# Exploring a minibinder for holo-[acyl-carrier-protein] synthase

The target is holo-[acyl-carrier-protein] synthase from Gammaproteobacteria.

Target sequence: MAIWGLGTDIVEVARIEQSLARGNSLVKRVLTPKEQEEMTASVDEAAFLAKRFAAKEACSKAFGRGISAGLSFQHMQVVHNEYGKPEWHFTETAAQWVKEQGISGSHLSISDEKHYAVATVILETD

Starting minibinder sequence: DVIEEFLKILYEFVKSGDKSTLAEQIFLAEFEDFLENNKDKISDEMRKFFEEEVKIVLEFSRSQ

Computed backbone of the complex, before any changes:
């Protein structure tokens, strides 16, 4: 197994809070409908969104082609296994790139403090 | 007025000099929220004008 790609991102929660104070367009741009439901049940919506933004931006960096190349935040849904560990569910362009590039595994770690969320993504190949 | 509010959104994005993905997504979200919050004050022609200006600003920012 070899590392195919690596990405990390850090997000200041206050910037997310400021956007949420004006409306919900950032939510709609970043979160899938399922994740939007999860956010409404969360204790801290700004922290929730900051973590998901950091995760998806780190993932786009790990792919190496970014959002502007037809990859959408909607294509990279965060899900959790039975132990609560965050994992990726890729659709559309993200799923296509995974198949085309022979990516055989993916990993996601998300951490936050009061003011920041940070995420790291590793994409593996055989 | 709506034109002044729109120009402030553009100005703050350009003034920031921040080319990060987060800054772009926040800018686009704030513009979309502006359109929704002022939908009764913005004609279809004004909306198209605002959308074109946002596109131009993004293209310019990315080329820097």
């Amino acid at each position: 197994m070899a590392i195919w790609g690596l990405g990390t991102d850090i997000v200041e929660v206050a910037r997310i809070e400021q956007s949420l104070a004006r409306g919900n367009s950032l939510v709609k741009r970043v979160l899938t409908p399922k994740e939007q439901e999860e956010m409404t049940a969360s204790v801290d919506e700004a922290a929730f969104l900051a973590k998901r933004f950091a995760a998806k931006e780190a993932c786009s960096k790990a792919f190496g082609r970014g959002i502007s190349a037809g990859l959408s935040f909607q294509h990279m849904q965060v899900v959790h296994n039975e132990y609560g560990k965050p994992e990726w569910h890729f659709t559309e362009t993200a799923a296509q790139w995974v198949k085309e590039q022979g990516i055989s595994g993916s990993h996601l770690s998300i951490s936050d403090e009061k003011h920041y969320a940070v995420a790291t993504v590793i994409l593996e190949t055989d | 007025d709506v034109i002044e509010e729109f120009l402030k959104i553009l100005y703050e994005f350009v003034k920031s000099g921040d080319k990060s993905t987060l800054a772009e997504q926040i800018f686009l979200a704030e513009f979309e929220d502006f359109l929704e919050n002022n939908k009764d004050k913005i004609s279809d022609e004004m909306r198209k004008f605002f959308e074109e200006e946002v596109k131009i600003v993004l293209e310019f920012s990315r080329s820097q």

Every structure and binding outcome here comes from computation, and none from measurement.

## 1. What does L7K do in the binder's first helix?

Prediction: The mutant is expected to be a stronger binder than the starting design. Neither the old leucine nor the new lysine makes steady contact with the target, so the contacts do not explain the gain. L7K is carried forward, and this mutant becomes the working design.

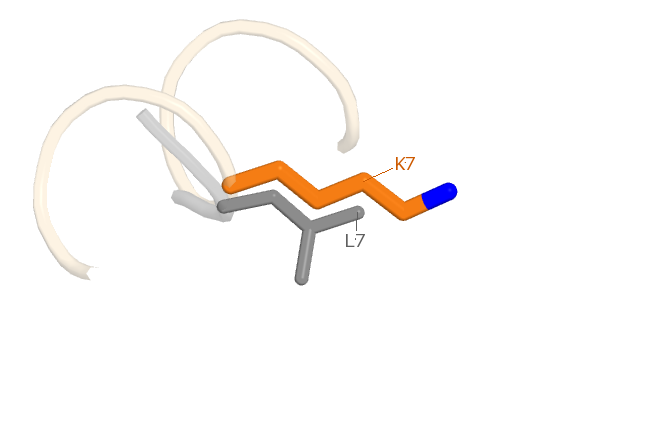
L7K, with no target residue near enough to draw; close-ups show the old side chain in gray, the new in orange and target residues in blue. Only one of the repeated predictions is pictured each time, with dashes for its possible hydrogen bonds; some don't hold up in repeat predictions, and the text doesn't count them.

## 2. How does E32D affect the second helix?

Prediction: A weaker binder is expected. The binder's Glu32 forms a salt bridge with the target's Arg29, and aspartate keeps it. Since aspartate is one carbon shorter, it may meet the arginine at a less comfortable angle. The working design retains glutamate.

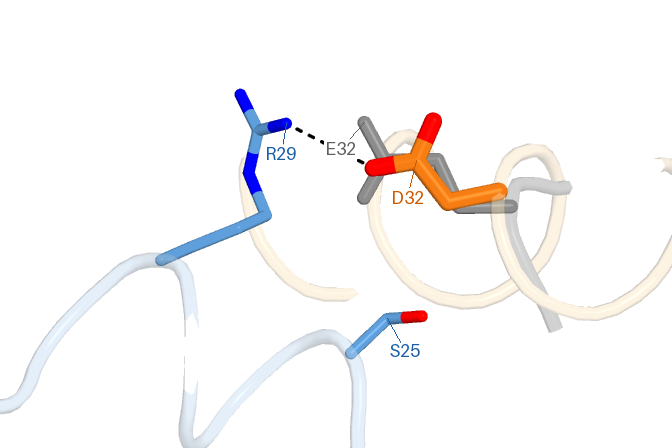
E32D beside the target's Ser25 and Arg29.

## 3. What happens with the longer acid of D33E?

Prediction: This mutant is expected to be a much weaker binder. The binder's Asp33 nestles against the target's Arg22, Gly23 and Ser25, hydrogen bonding to Ser25 and to the backbone from Gly23 through Ser25. With glutamate, the complex cannot be modelled reliably. The charge is the same, which suggests that this loop and helix start need an acid of just the right length. Asp33 stays.

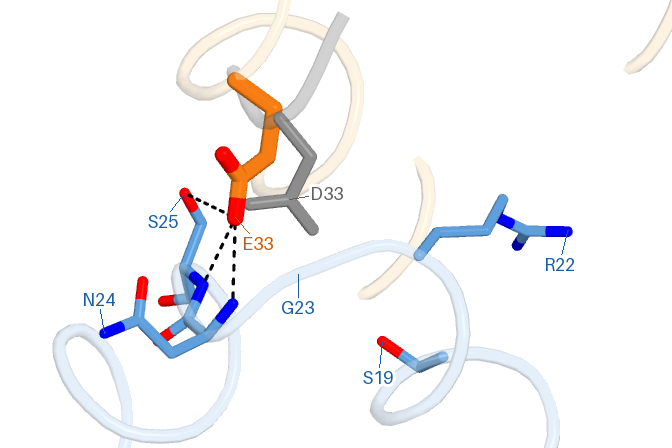
D33E with the target's Ser19 and Arg22 through Ser25.

## 4. How does D33T fare at the same spot?

Prediction: Here too, the mutant is expected to be a far weaker binder, and its placement on the target is uncertain. Threonine is small and polar, but its single neutral hydroxyl probably cannot replace a carboxylate that accepts several hydrogen bonds around the target's Asn24 and Ser25. The substitution is dropped.

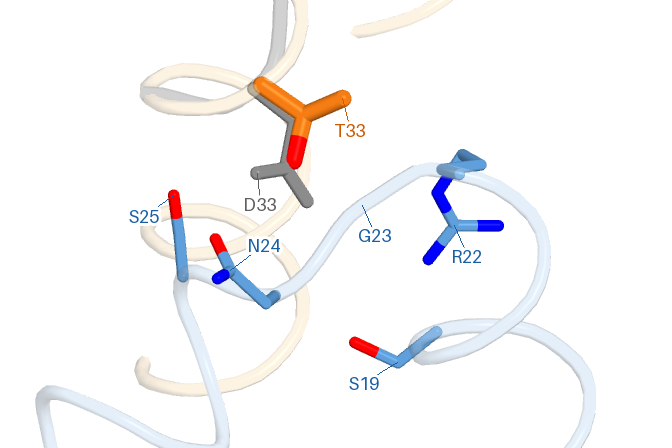
D33T overlaid on the earlier design's pose, with the target's Ser19 and Arg22 through Ser25.

## 5. What does L22W bring to the second helix?

Prediction: It is expected to make a much weaker binder. The binder's Leu22 rests against the target's Arg15 and Phe53. Tryptophan keeps both contacts and reaches the target's Val11, while the binder's Thr21 picks up the target's Ile67.

However, Thr21 loses its hydrogen bond to the target's Glu57, and the binder's Gln25 comes away from Phe53. The bulky ring seems to gain contacts by unsettling its neighbors. Leucine is kept.

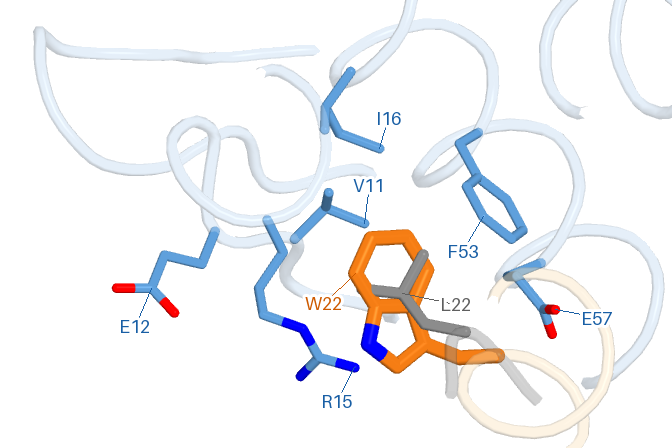
L22W among the target's Val11, Glu12, Arg15, Ile16, Phe53 and Glu57.

## 6. What follows from exchanging an acid for valine in E30V?

Prediction: The result is expected to be a far weaker binder. The binder's Glu30 both lies against the target's Arg22 and forms a salt bridge with it. Valine still touches the arginine but offers no opposite charge. The lost pairing is a likely cause, and valine's low preference for helices may add to it. Glu30 remains.

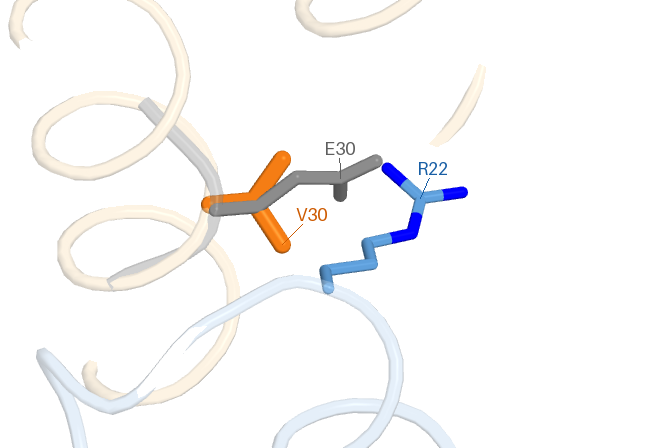
E30V next to the target's Arg22.

## 7. How does the interface respond to A23F?

Prediction: A much weaker binder is expected. The binder's Ala23 only grazes the target's Arg15, whereas phenylalanine makes full contact with it. That added contact does not account for the decline. Possibly the ring crowds an arginine already engaged by the binder's Asp18, Leu22 and Ile26. The working design keeps alanine.

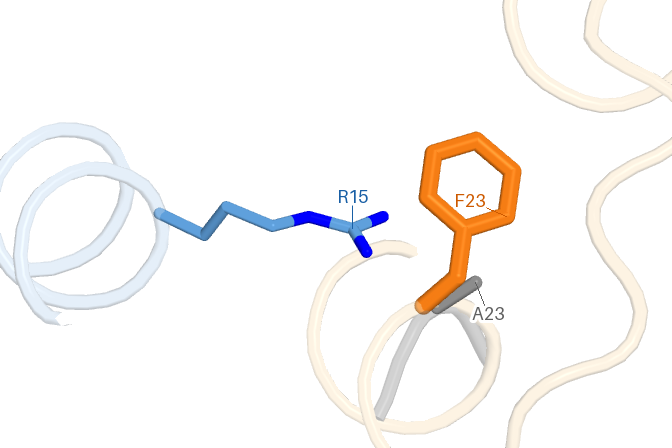
A23F alongside the target's Arg15.

## 8. What is the effect of a smaller side chain in L22V?

Prediction: This mutant is expected to be a weaker binder, though the decline is milder than with tryptophan. Valine holds on to the target's Phe53 and meets Glu57, but gives up Arg15. Elsewhere on the binder, Ile26 gains contact with Phe53 and Thr21 stops resting against Glu57. Valine may be too short to span Arg15 and Phe53 as leucine does, and it is not adopted.

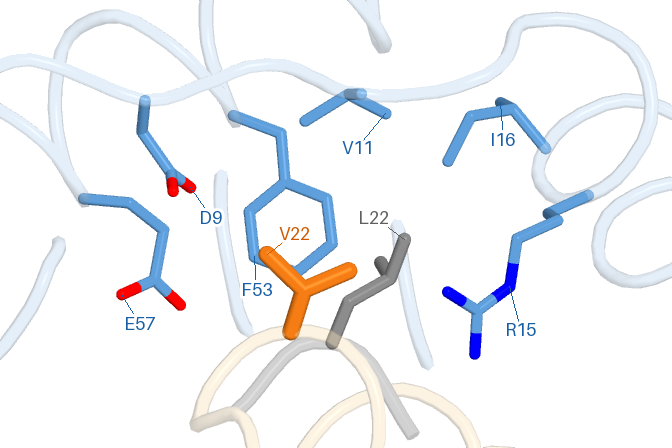
L22V with the target's Asp9, Val11, Arg15, Ile16, Phe53 and Glu57.

## 9. What happens when Q25D places an acid near an arginine?

Prediction: The mutant is expected to be a much weaker binder. The binder's Gln25 hydrogen bonds to the target's Arg29 while lying against Phe53 and Phe73. With aspartate, no dependable bound arrangement emerges. An acid could in principle pair with Arg29, but this one may be too short, and would put a charge beside two greasy rings. Gln25 is retained.

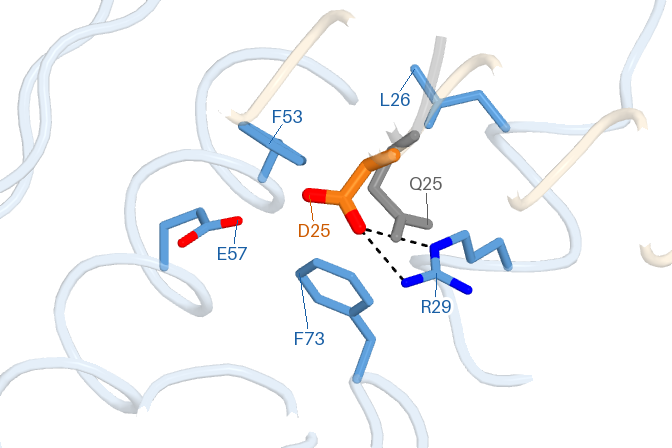
Q25D among the target's Leu26, Arg29, Phe53, Glu57 and Phe73.

## 10. Does the position of a branch matter in I26L?

Prediction: With this substitution, the design is expected to be a stronger binder. The binder's Ile26 touches the target's Arg15 and Ser19, while leucine keeps only Arg15, so the contacts alone do not explain the improvement. Leucine branches farther from the backbone and generally suits helices better, which may help. The working design now carries L7K+I26L.

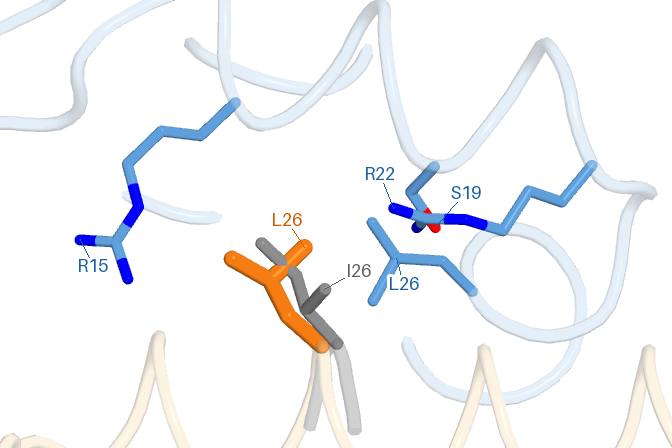
I26L near the target's Arg15, Ser19, Arg22 and Leu26.

## 11. What does the hydroxyl of A29S do?

Prediction: The mutant is expected to be a far weaker binder. The binder's Ala29 sits against the target's Ser25 and Leu26. Serine preserves both contacts and adds a hydrogen bond to the target's Ser19. That bond may not repay the cost of stripping water from a hydroxyl beside a leucine, and serine also favors helices less than alanine does. Ala29 stays in place.

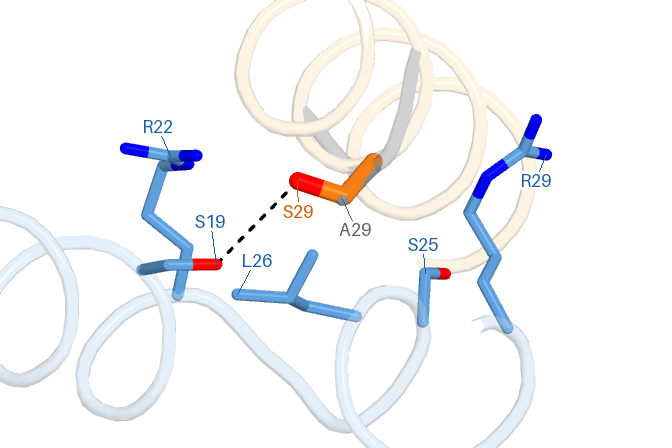
A29S with the target's Ser19, Arg22, Ser25, Leu26 and Arg29.

## 12. How does L22Y compare with leucine?

Prediction: It is expected to give a much weaker binder. Tyrosine keeps leucine's contacts with the target's Arg15 and Phe53, adds Val11, and hydrogen bonds to the backbone of Glu12. The binder's Leu26 also gains contact with the target's Leu26 and Phe53.

Meanwhile, the binder's Thr21 no longer leans on the target's Glu57, and the salt bridge from the binder's Glu30 to the target's Arg22 disappears. As with tryptophan, a large ring appears to disturb how the helix sits. The substitution is discarded.

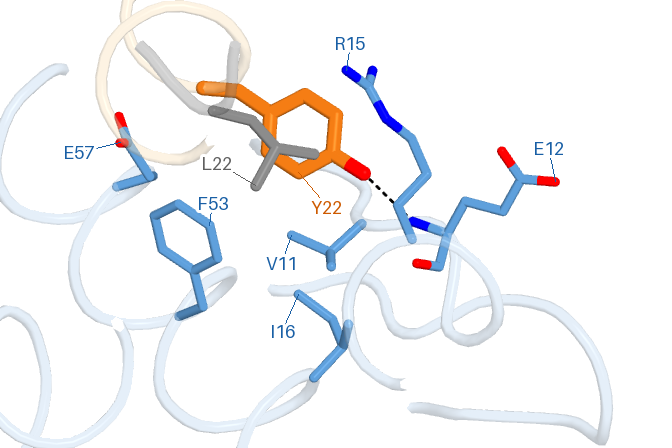
L22Y surrounded by the target's Val11, Glu12, Arg15, Ile16, Phe53 and Glu57.

## 13. What comes of the nonpolar substitution D33L?

Prediction: A far weaker binder is expected, with no trustworthy model of the complex. Leucine branches like aspartate, but its side chain cannot make the hydrogen bonds to the target's Ser25 and the backbone of Asn24 and Ser25. Together with the glutamate and threonine mutants, this suggests that both length and chemistry matter. The binder keeps Asp33.

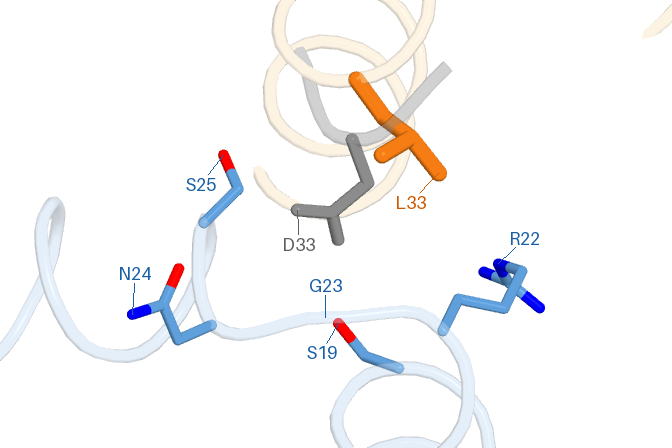
D33L facing the target's Ser19 and Arg22 through Ser25.

## 14. How does a ring behave in E32H?

Prediction: This mutant is expected to be a much weaker binder. The salt bridge from the binder's Glu32 to the target's Arg29 is gone, and histidine only brushes Ser25 and Arg29. Aspartate kept the bridge and cost less, which points to the negative charge as the important feature. Histidine is set aside.

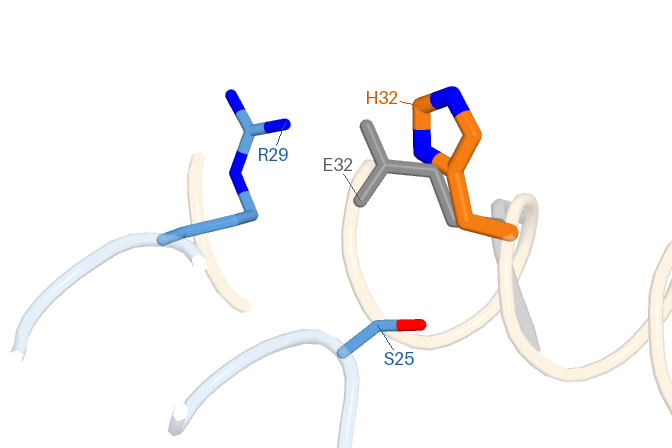
E32H close to the target's Ser25 and Arg29.

## 15. What does Q25L do beside the target's aromatic rings?

Prediction: The design is expected to become a far weaker binder. Leucine maintains glutamine's contacts with the target's Phe53 and Phe73 but cannot hydrogen bond to Arg29. Although the rings make this spot look hydrophobic, it seems to reward a side chain with a nonpolar stem and a polar tip. The working design keeps Gln25.

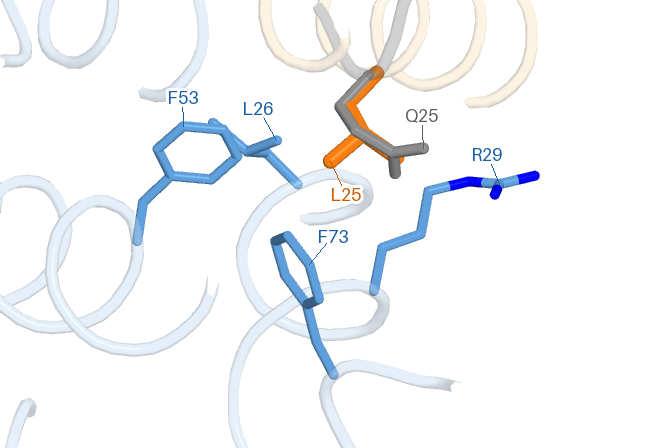
Q25L with the target's Leu26, Arg29, Phe53 and Phe73.

## 16. What changes when E32Q turns an acid into an amide?

Prediction: The mutant is expected to be a much weaker binder. Glutamine nearly matches glutamate in size and shape, yet it loses the salt bridge to the target's Arg29 and makes only glancing contact with Ser25. This is the cleanest indication that charge matters at the binder's position 32. Glutamate stays.

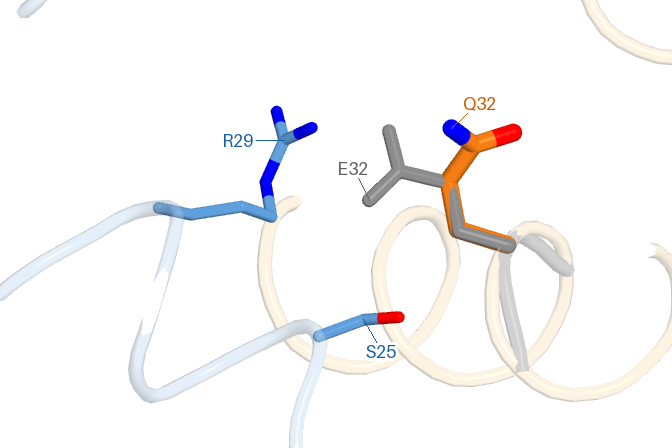
E32Q beside the target's Ser25 and Arg29.

## 17. How does the second helix take Q25P?

Prediction: A weaker binder is expected. Proline still touches the target's Phe53 and Phe73, but lacks glutamine's hydrogen bond to Arg29. The binder's Leu22 trades the target's Arg15 for Val11 and Glu57, and the binder's Leu26 meets the target's Leu26. The binder's Thr21 also stops nestling against Glu57, and its Glu30 loses the salt bridge to the target's Arg22.

These shifts suggest a repositioned helix, though they do not explain why proline, usually disruptive in helices, costs less than leucine or aspartate. Q25P is not carried forward.

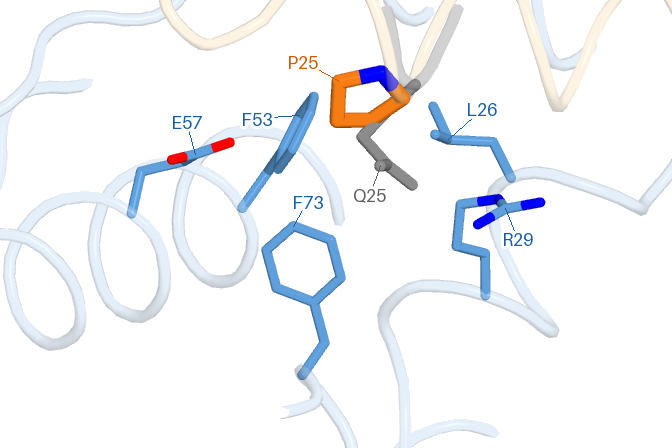
Q25P among the target's Leu26, Arg29, Phe53, Glu57 and Phe73.

## 18. What does L22V do with I26L in place?

Prediction: Once again, the mutant is expected to be a weaker binder. Valine contacts the target's Phe53 and Glu57 and lets go of Arg15. The binder's Leu26 gains the target's Leu26 and Phe53, and the binder's Glu32 settles against the target's Arg29. Against that, the binder's Thr21 no longer rests on Glu57, and its Glu30 loses the salt bridge with the target's Arg22. Valine seems a poorer fit in both backgrounds, so Leu22 stays.

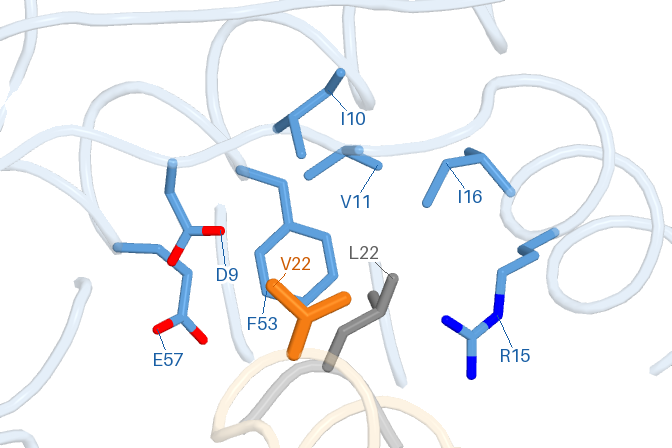
L22V with the target's Asp9, Ile10, Val11, Arg15, Ile16, Phe53 and Glu57.

## Overall design and what the target wants

The best design overall is L7K+I26L. Its interface is modelled with confidence, and it is expected to be a much stronger binder than the starting design.

Final sequence: DVIEEFKKILYEFVKSGDKSTLAEQLFLAEFEDFLENNKDKISDEMRKFFEEEVKIVLEFSRSQ

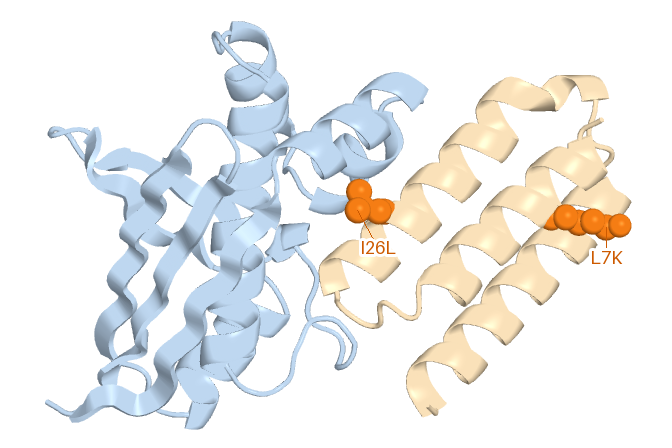
The whole final complex, with the target in pale blue, the binder in pale orange and the side chains changed by L7K+I26L as orange spheres.

The predictions favor an interface carried by the binder's second helix, with well-placed acids along it. Glu30 pairs with the target's Arg22 and Glu32 with the target's Arg29, while Asp33 hydrogen bonds around the target's Asn24 and Ser25. Gln25 supplies both a polar tip for the target's Arg29 and contact with Phe53 and Phe73.

Among the binder's nonpolar positions, the predictions favor leucine at 22, between the target's Arg15 and Phe53, leucine over isoleucine at 26, and small alanines at 23 and 29. Lysine is preferred to leucine at 7, away from the interface. The binder's Asp18, Thr21, Leu28 and Asn37 also contact the target's Arg15, Glu57, Arg29 and Arg22, respectively, but were never varied.

The predicted liabilities on the binder are aromatic rings at 22 or 23, a shorter side chain at 22, a hydroxyl at 29, replacing Gln25, removing the charge at 30, 32 or 33, and changing the acid's length at 32 or 33. An extra contact or hydrogen bond is not enough by itself: the modelled target favors side chains that fit while leaving the existing polar interactions intact.